# Editing a minibinder against a Rhizophagus DEK C-terminal domain-containing protein

The target is a DEK C-terminal domain-containing protein from Rhizophagus, possibly just one domain of it.

Target sequence: MATITELANAIDGYVENRTMSRDILIDQIKRATRQVRRKENNLHQDLVCEQRRRYDIEAERDLATT

Starting binder: SDEFINLIKKFIAVLTTMAETTTDPEEKKFIMFLIKKIGKRLKKLKQMKKKGGKGNKKTEITIVLKVLKILLALFDGSPNYEEFEKILA

Folding the sequences together gives this model.
């Protein structure tokens, strides 16, 4: 995740040599949070798609066993 | 997940520096509490990376979001003990 790596570098810049302002660091935290939440949503959508595929397989199996 | 582990390590380093430089004993006590709790989360992430289990992705994301919430409150907010205990619970 590039945003997480960028935040880690921003923390280093803020602490070590003050090359990152507090406001920019706050913005980087917010950006990283949004990217991780998007990843959470994508994971949820993958689970929904997997559940649908399993449902379809079970339905097809039930049809075949009559 | 190496990225998440690296980020949390850097956050713990920041907290350690803050604990060493603060002159307020109540602030130091609070920072040491955060280091302890976040350190537990880091250990869990390292264990999950070693195992490589499928269900660990949701737990990994939850841990990272909790750490990011604490980071934001520390730099942008008015951090308080009750808020952070709730996040870490």

All structures and outcomes here come from computational predictions evaluated at the interface, not from measurements.

## L7E/K58Q/I61M/L68F

This mutant scores far below the starting design, our initial template. It cannot be placed reliably, so its contacts are unknown. In the template, binder L7 sits against target I4, L7 and A8, and binder L68 against target A32 and T33. A charge in the first greasy spot or a ring in the second could be costly, but neither is tested alone.

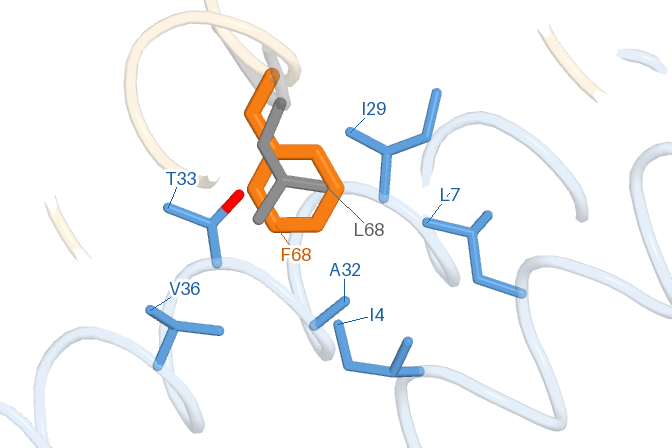
L68F overlaid on the earlier pose near target I29, A32 and T33, with the old side chain gray, the new one orange and target residues blue. In every panel, a dashed line is a polar contact in that particular model; some don't hold up in repeat predictions, and the text doesn't count them.

## K10R/K58R/L65I/D76L

The modelled interface deteriorates sharply, again leaving no trustworthy pose. The template's K10 forms a salt bridge with target D12, its L65 meets target V36 and R37, and its D76 touches target I26. Most of these swaps look conservative, and the contacts cannot explain the drop.

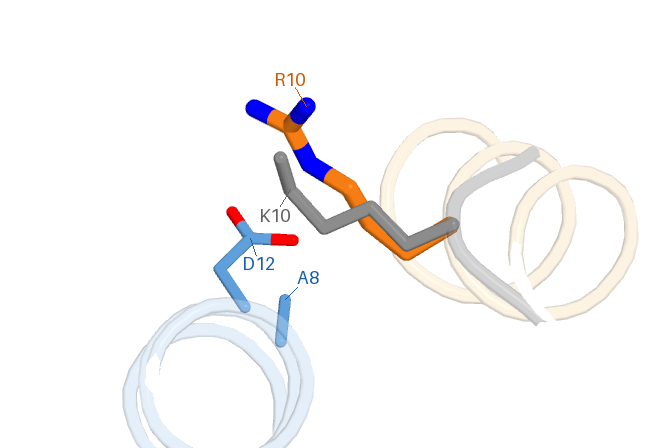
K10R beside target A8 and D12.

## V14L

V14L is predicted to boost binding and becomes the template. On binder helix 1, valine only grazes target I11 and V15, whereas leucine settles against both and reaches target Y14. Neighbouring binder K10 and T17 also gain contacts. The extra carbon probably fills spare room on this hydrophobic patch.

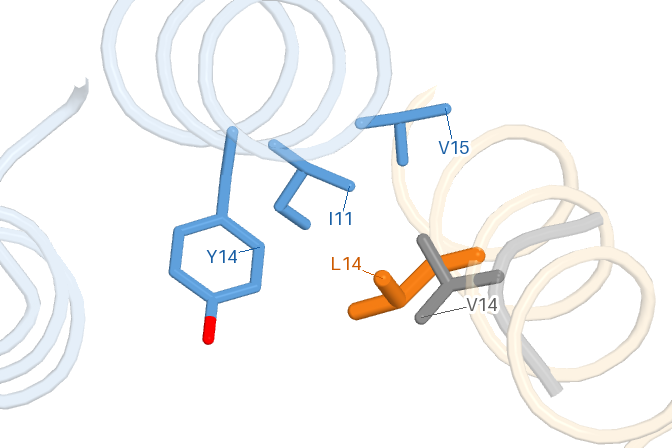
V14L with target I11, Y14 and V15.

## F4L/K54F/L65A/L74V

This set ranks far worse than the template. Binder F4 spans target M1, I4 and V36, but leucine keeps only I4. On helix 3, alanine at 65 gives up leucine's hold on target V36 and R37. Binder positions 54 and 74 contribute little before or after, so lost hydrophobic coverage at 4 and 65 is the likeliest cause.

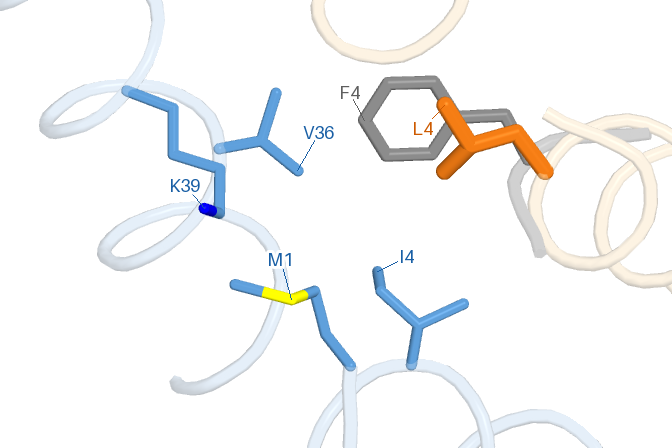
F4L near target M1, I4 and V36.

## L68N

The mutant scores level with the template and is not kept. Binder L68 rests on target A32 and T33, while asparagine touches I29 and hydrogen-bonds to T33. Nearby contacts shift both ways. The new bond may roughly repay the lost hydrophobic packing.

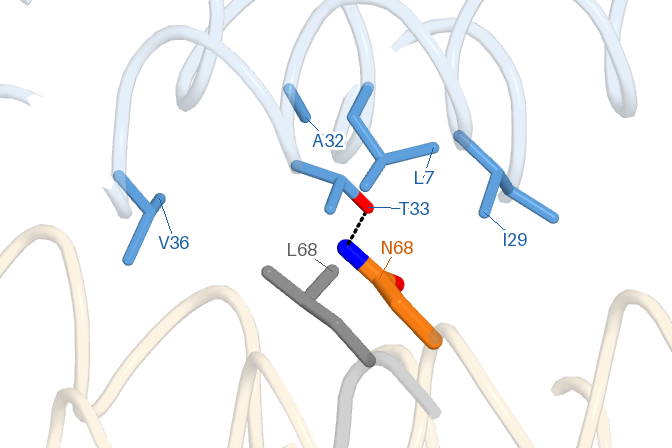
L68N among target I29, A32 and T33.

## E3K/K10Q/I61Y/D76R

Together these are predicted to bind worse. Binder K3 lacks glutamate's hydrogen bond to the target M1 backbone, and Q10 drops the salt bridge to target D12. Binder D76 pairs with target K30 in the template, so arginine puts like charges together. Binder Y61 touches the same residues as isoleucine, which points toward the polar changes.

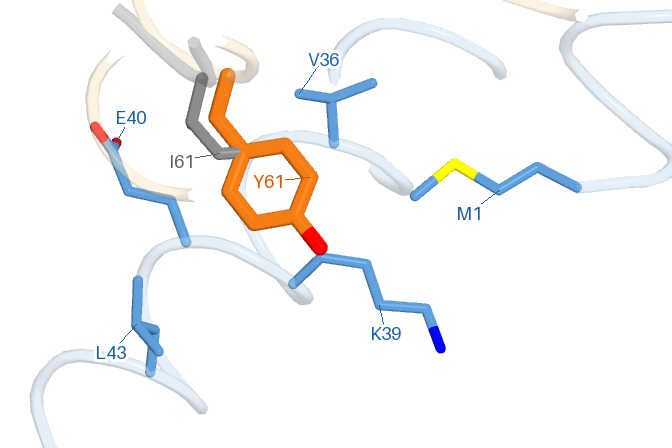
I61Y near target V36, K39 and E40.

## A13K/T17D/E27L/L68N

The modelled interface improves, and all four edits enter the template. Binder A13 has no stable contact, but lysine forms salt bridges with target D12 and E16. Binder D17 keeps threonine's contact with target V15 and adds a salt bridge to R18. Binder 27 stays off the interface, and N68 again bonds to target T33.

Since L68N alone is neutral, the new charge pairs on helix 1 are the most plausible source of the gain, though neither is isolated.

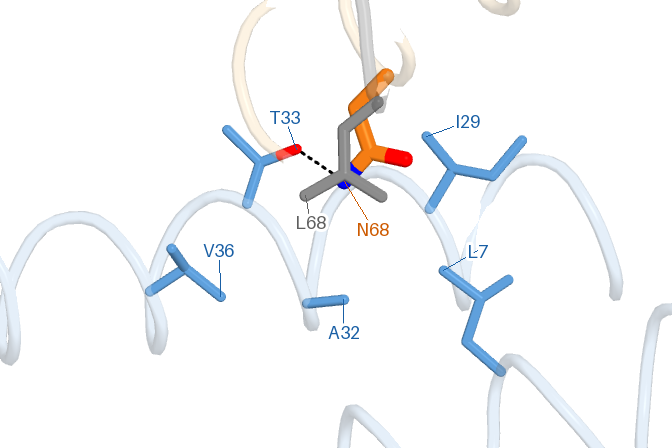
L68N alongside target I29, A32 and T33.

## T62S

The ranking is essentially unchanged, so the template keeps threonine. Neither side chain makes lasting target contact from this helix 3 position, and removing a methyl group seems to matter little.

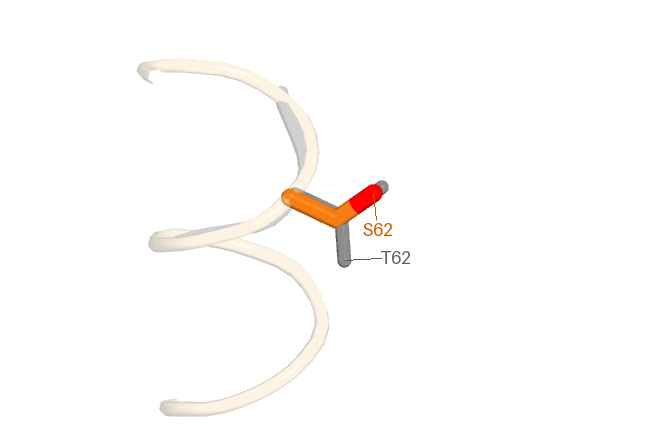
T62S, with no target residue close enough to draw.

## E3L/K10R/K57Q/L65M

This combination is predicted to diminish binding. Binder R10 preserves lysine's salt bridge to target D12, and M65 covers the same residues as leucine. The visible losses lie elsewhere: binder L3 gives up target I4 and the M1 backbone hydrogen bond, while Q57 lets go of target L43. Either could contribute.

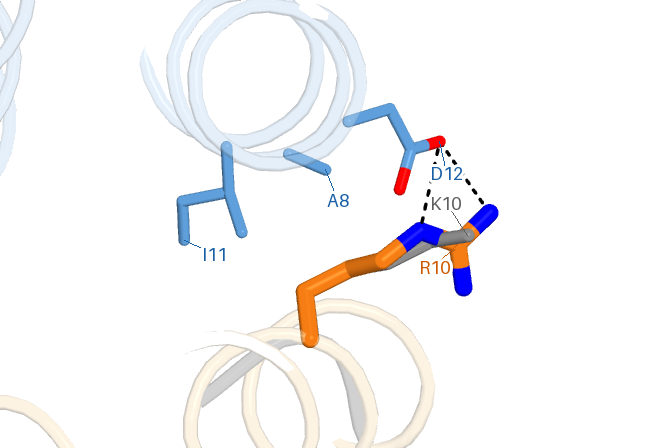
K10R with target A8, I11 and D12.

## N68H

Histidine scores below the template's asparagine. It keeps the hydrogen bond to target T33 and adds contact with A32, yet binder F4, L7 and K57 lose touch with target M1, A8 and K39, respectively. Since leucine and asparagine both fit here, the rigid ring may be nudging the binder out of position.

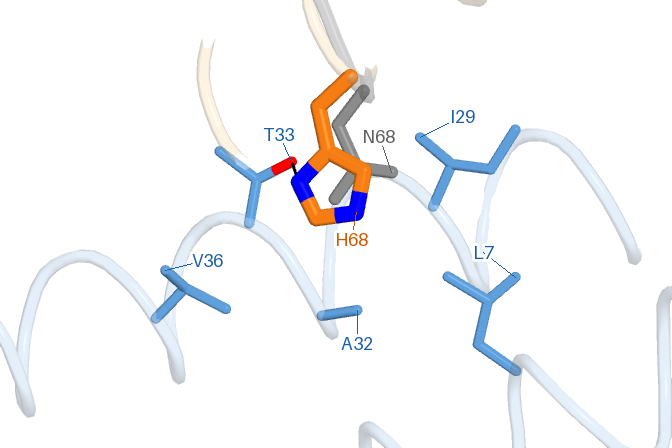
N68H next to target I29, A32 and T33.

## F11Q/K58L/I61V/E85I

This mutant is predicted to bind better and takes over as the template. Binder K58 has no settled partner, whereas leucine lies against target E40 and L43. The smaller binder V61 retains target V36 and E40 but releases K39. Nearby, binder T62 now hydrogen-bonds to target E40, and binder V64 regains target V36.

Binder Q11 largely gives up phenylalanine's contact with target I11, and position 85 remains outside the interface. Closer seating of helix 3 is a reasonable explanation, although no single edit can take the credit.

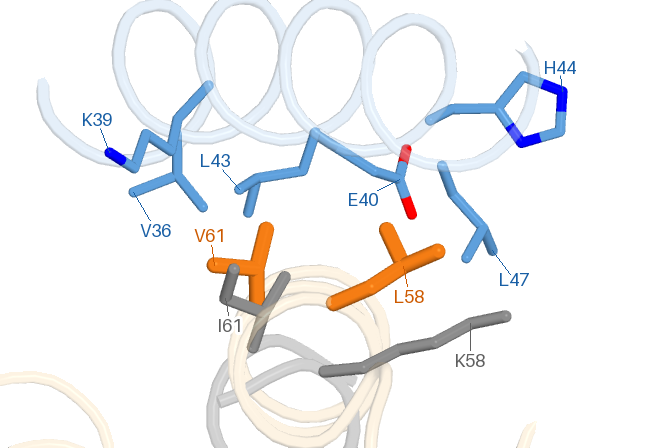
I61V and K58L facing target V36, K39, E40 and L43.

## D17M/K54E/K57Y/F75E

Here the modelled interface deteriorates badly. Binder F75 covers target R22, L25, I26 and I29. Glutamate keeps the backbone hydrogen bond to R22 and adds a salt bridge, but leaves L25 and I29. Binder M17 loses the pairing with target R18, Y57 only brushes target L43, and 54 stays clear. Placing a charge beside a hydrophobic patch may compound those losses.

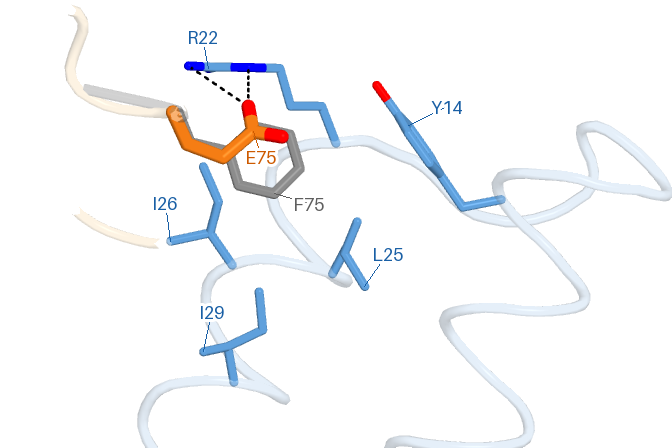
F75E near target R22, L25, I26 and I29.

## F75I

Isoleucine ranks about even with phenylalanine, and the template stands. It also leaves target L25 and I29, while keeping the backbone hydrogen bond and lying against R22 and I26. The ring's full reach therefore looks dispensable, and the previous drop more likely reflects glutamate's charge or the accompanying edits.

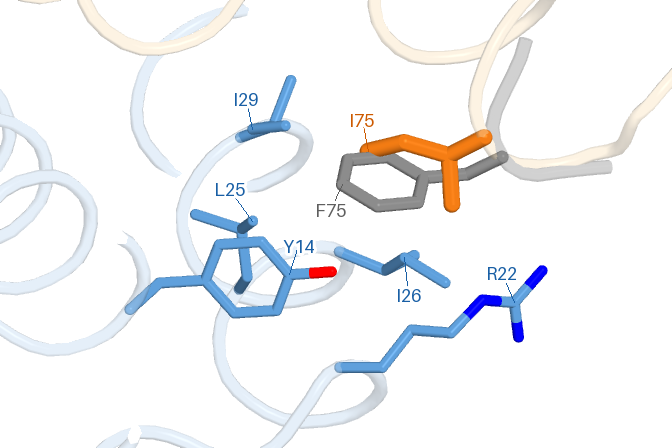
F75I near target R22, L25, I26 and I29.

## F4D/K13A/L27E/V61I

These edits rank worse than the template. Binder D4 trades phenylalanine's contacts with target M1, I4 and V36 for a salt bridge to K39. Binder A13 forfeits the bridges to target D12 and E16. Binder I61 regains target K39, and 27 still touches nothing. The gains apparently cannot cover the losses on helix 1.

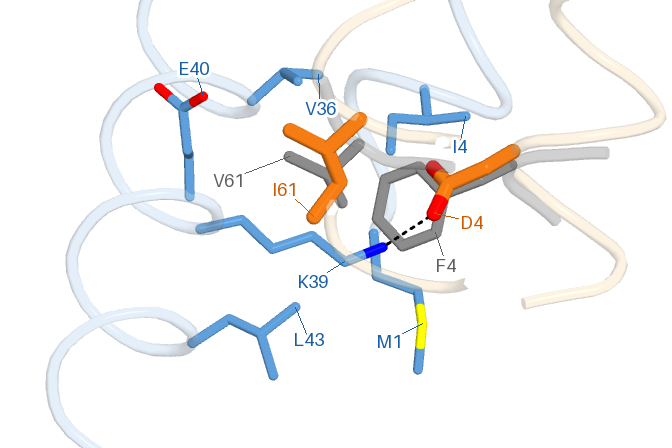
V61I and F4D with target M1, I4, V36, K39 and E40.

## D17I/V61L/V64F/L65D

The result scores well below the template. Binder L65 lies across target T33, V36, R37 and E40, while aspartate abandons that packing and brings its negative charge near E40. Binder I17 cannot pair with target R18. Binder L61 adds target K39, and F64 reaches beyond target V36 to I4, L7 and A32, but binder E3 loses target M1. Repulsion and crowding are both plausible.

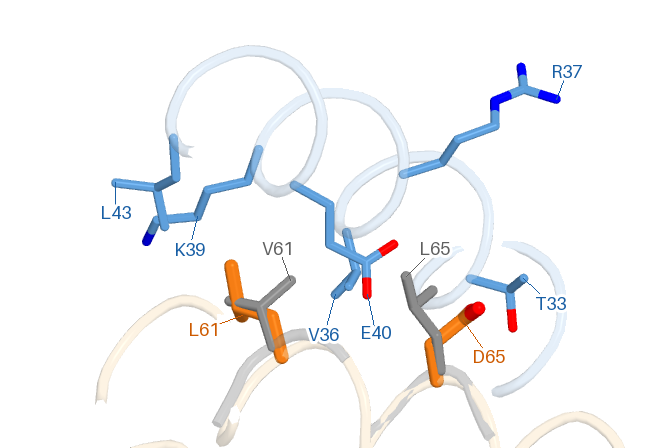
V61L and L65D beside target T33, V36, R37 and E40.

## N6I/L14I/D17I/V61L

Binding is predicted to be worse with this set. Binder I14 keeps target I11 but loses leucine's reach to Y14 and L25. Like valine, it branches close to the backbone, which may suit this patch less well. Binder I17 again lacks the bridge to target R18, and binder K13 loses its bridge to target D12. Binder L61 adds target K39, while position 6 loses only a glancing contact.

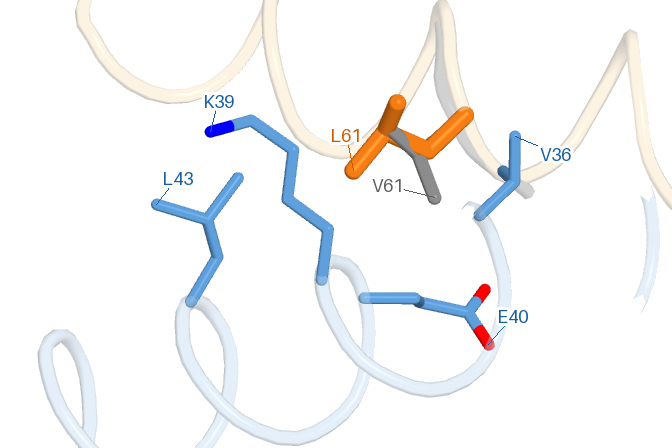
V61L against target V36, K39 and E40.

## F4Y/N6K/N68H/F75P

This mutant ranks far worse. Binder P75 loses all of phenylalanine's contacts, including the backbone hydrogen bond to target R22, and proline may also distort helix 3. Binder Y4 holds only target I4, and K6 has no partner. Binder H68 still bonds to target T33, but that edit is already unfavorable alone.

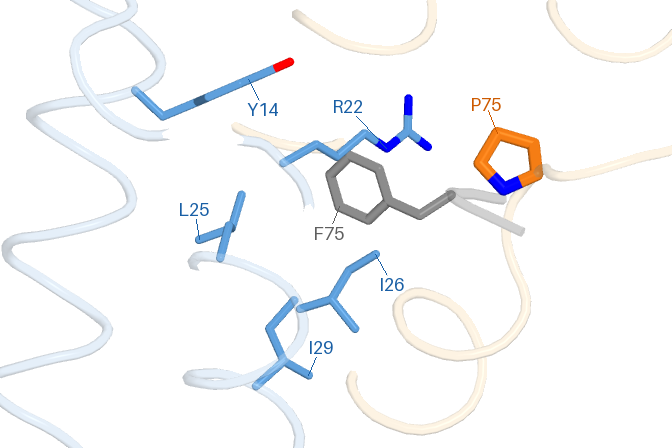
F75P by target R22, L25, I26 and I29.

## The final design

The best design is the template produced by F11Q/K58L/I61V/E85I, which also carries V14L and A13K/T17D/E27L/L68N. It scores far above the start, and its interface is predicted with confidence.

Final binder: SDEFINLIKKQIKLLTDMAETTTDPELKKFIMFLIKKIGKRLKKLKQMKKKGGKGNKLTEVTIVLKVNKILLALFDGSPNYEEFIKILA

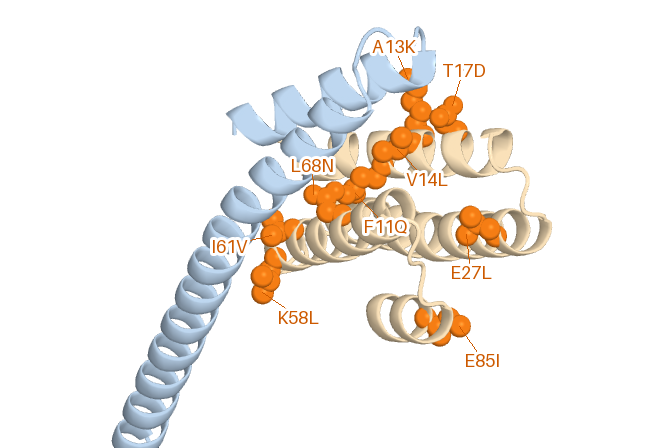
The final complex, with the target pale blue, the binder pale orange and side chains that differ from the start as orange spheres.

## What this target wants

The predictions favor hydrophobic contacts along binder helices 1 and 3, bordered by matched charges. On helix 1, binder F4 and L7 cover the area around target I4, and L14 reaches target I11, Y14 and L25. Leucine at 14 is the only gain isolated to one edit. The favored polar pattern has binder E3 bonding to the target M1 backbone, K10 and K13 facing target D12 and E16, and D17 facing target R18.

On helix 3, the models favor aliphatic side chains at binder 58, 61, 64, 65 and 72, along the target stretch from I29 to L43. Binder T62 supplies a hydrogen bond to target E40 in the final model. Position 68 accepts leucine or asparagine, and 75 accepts phenylalanine or isoleucine, both keeping the backbone bond to target R22.

The predictions disfavor histidine at binder 68. With less certainty, because the edits come in groups, they also argue against acids at binder 4, 7, 65 and 75, shrinking 4 or 65, proline at 75, arginine at 76 beside target K30, and removing helix 1's salt bridges.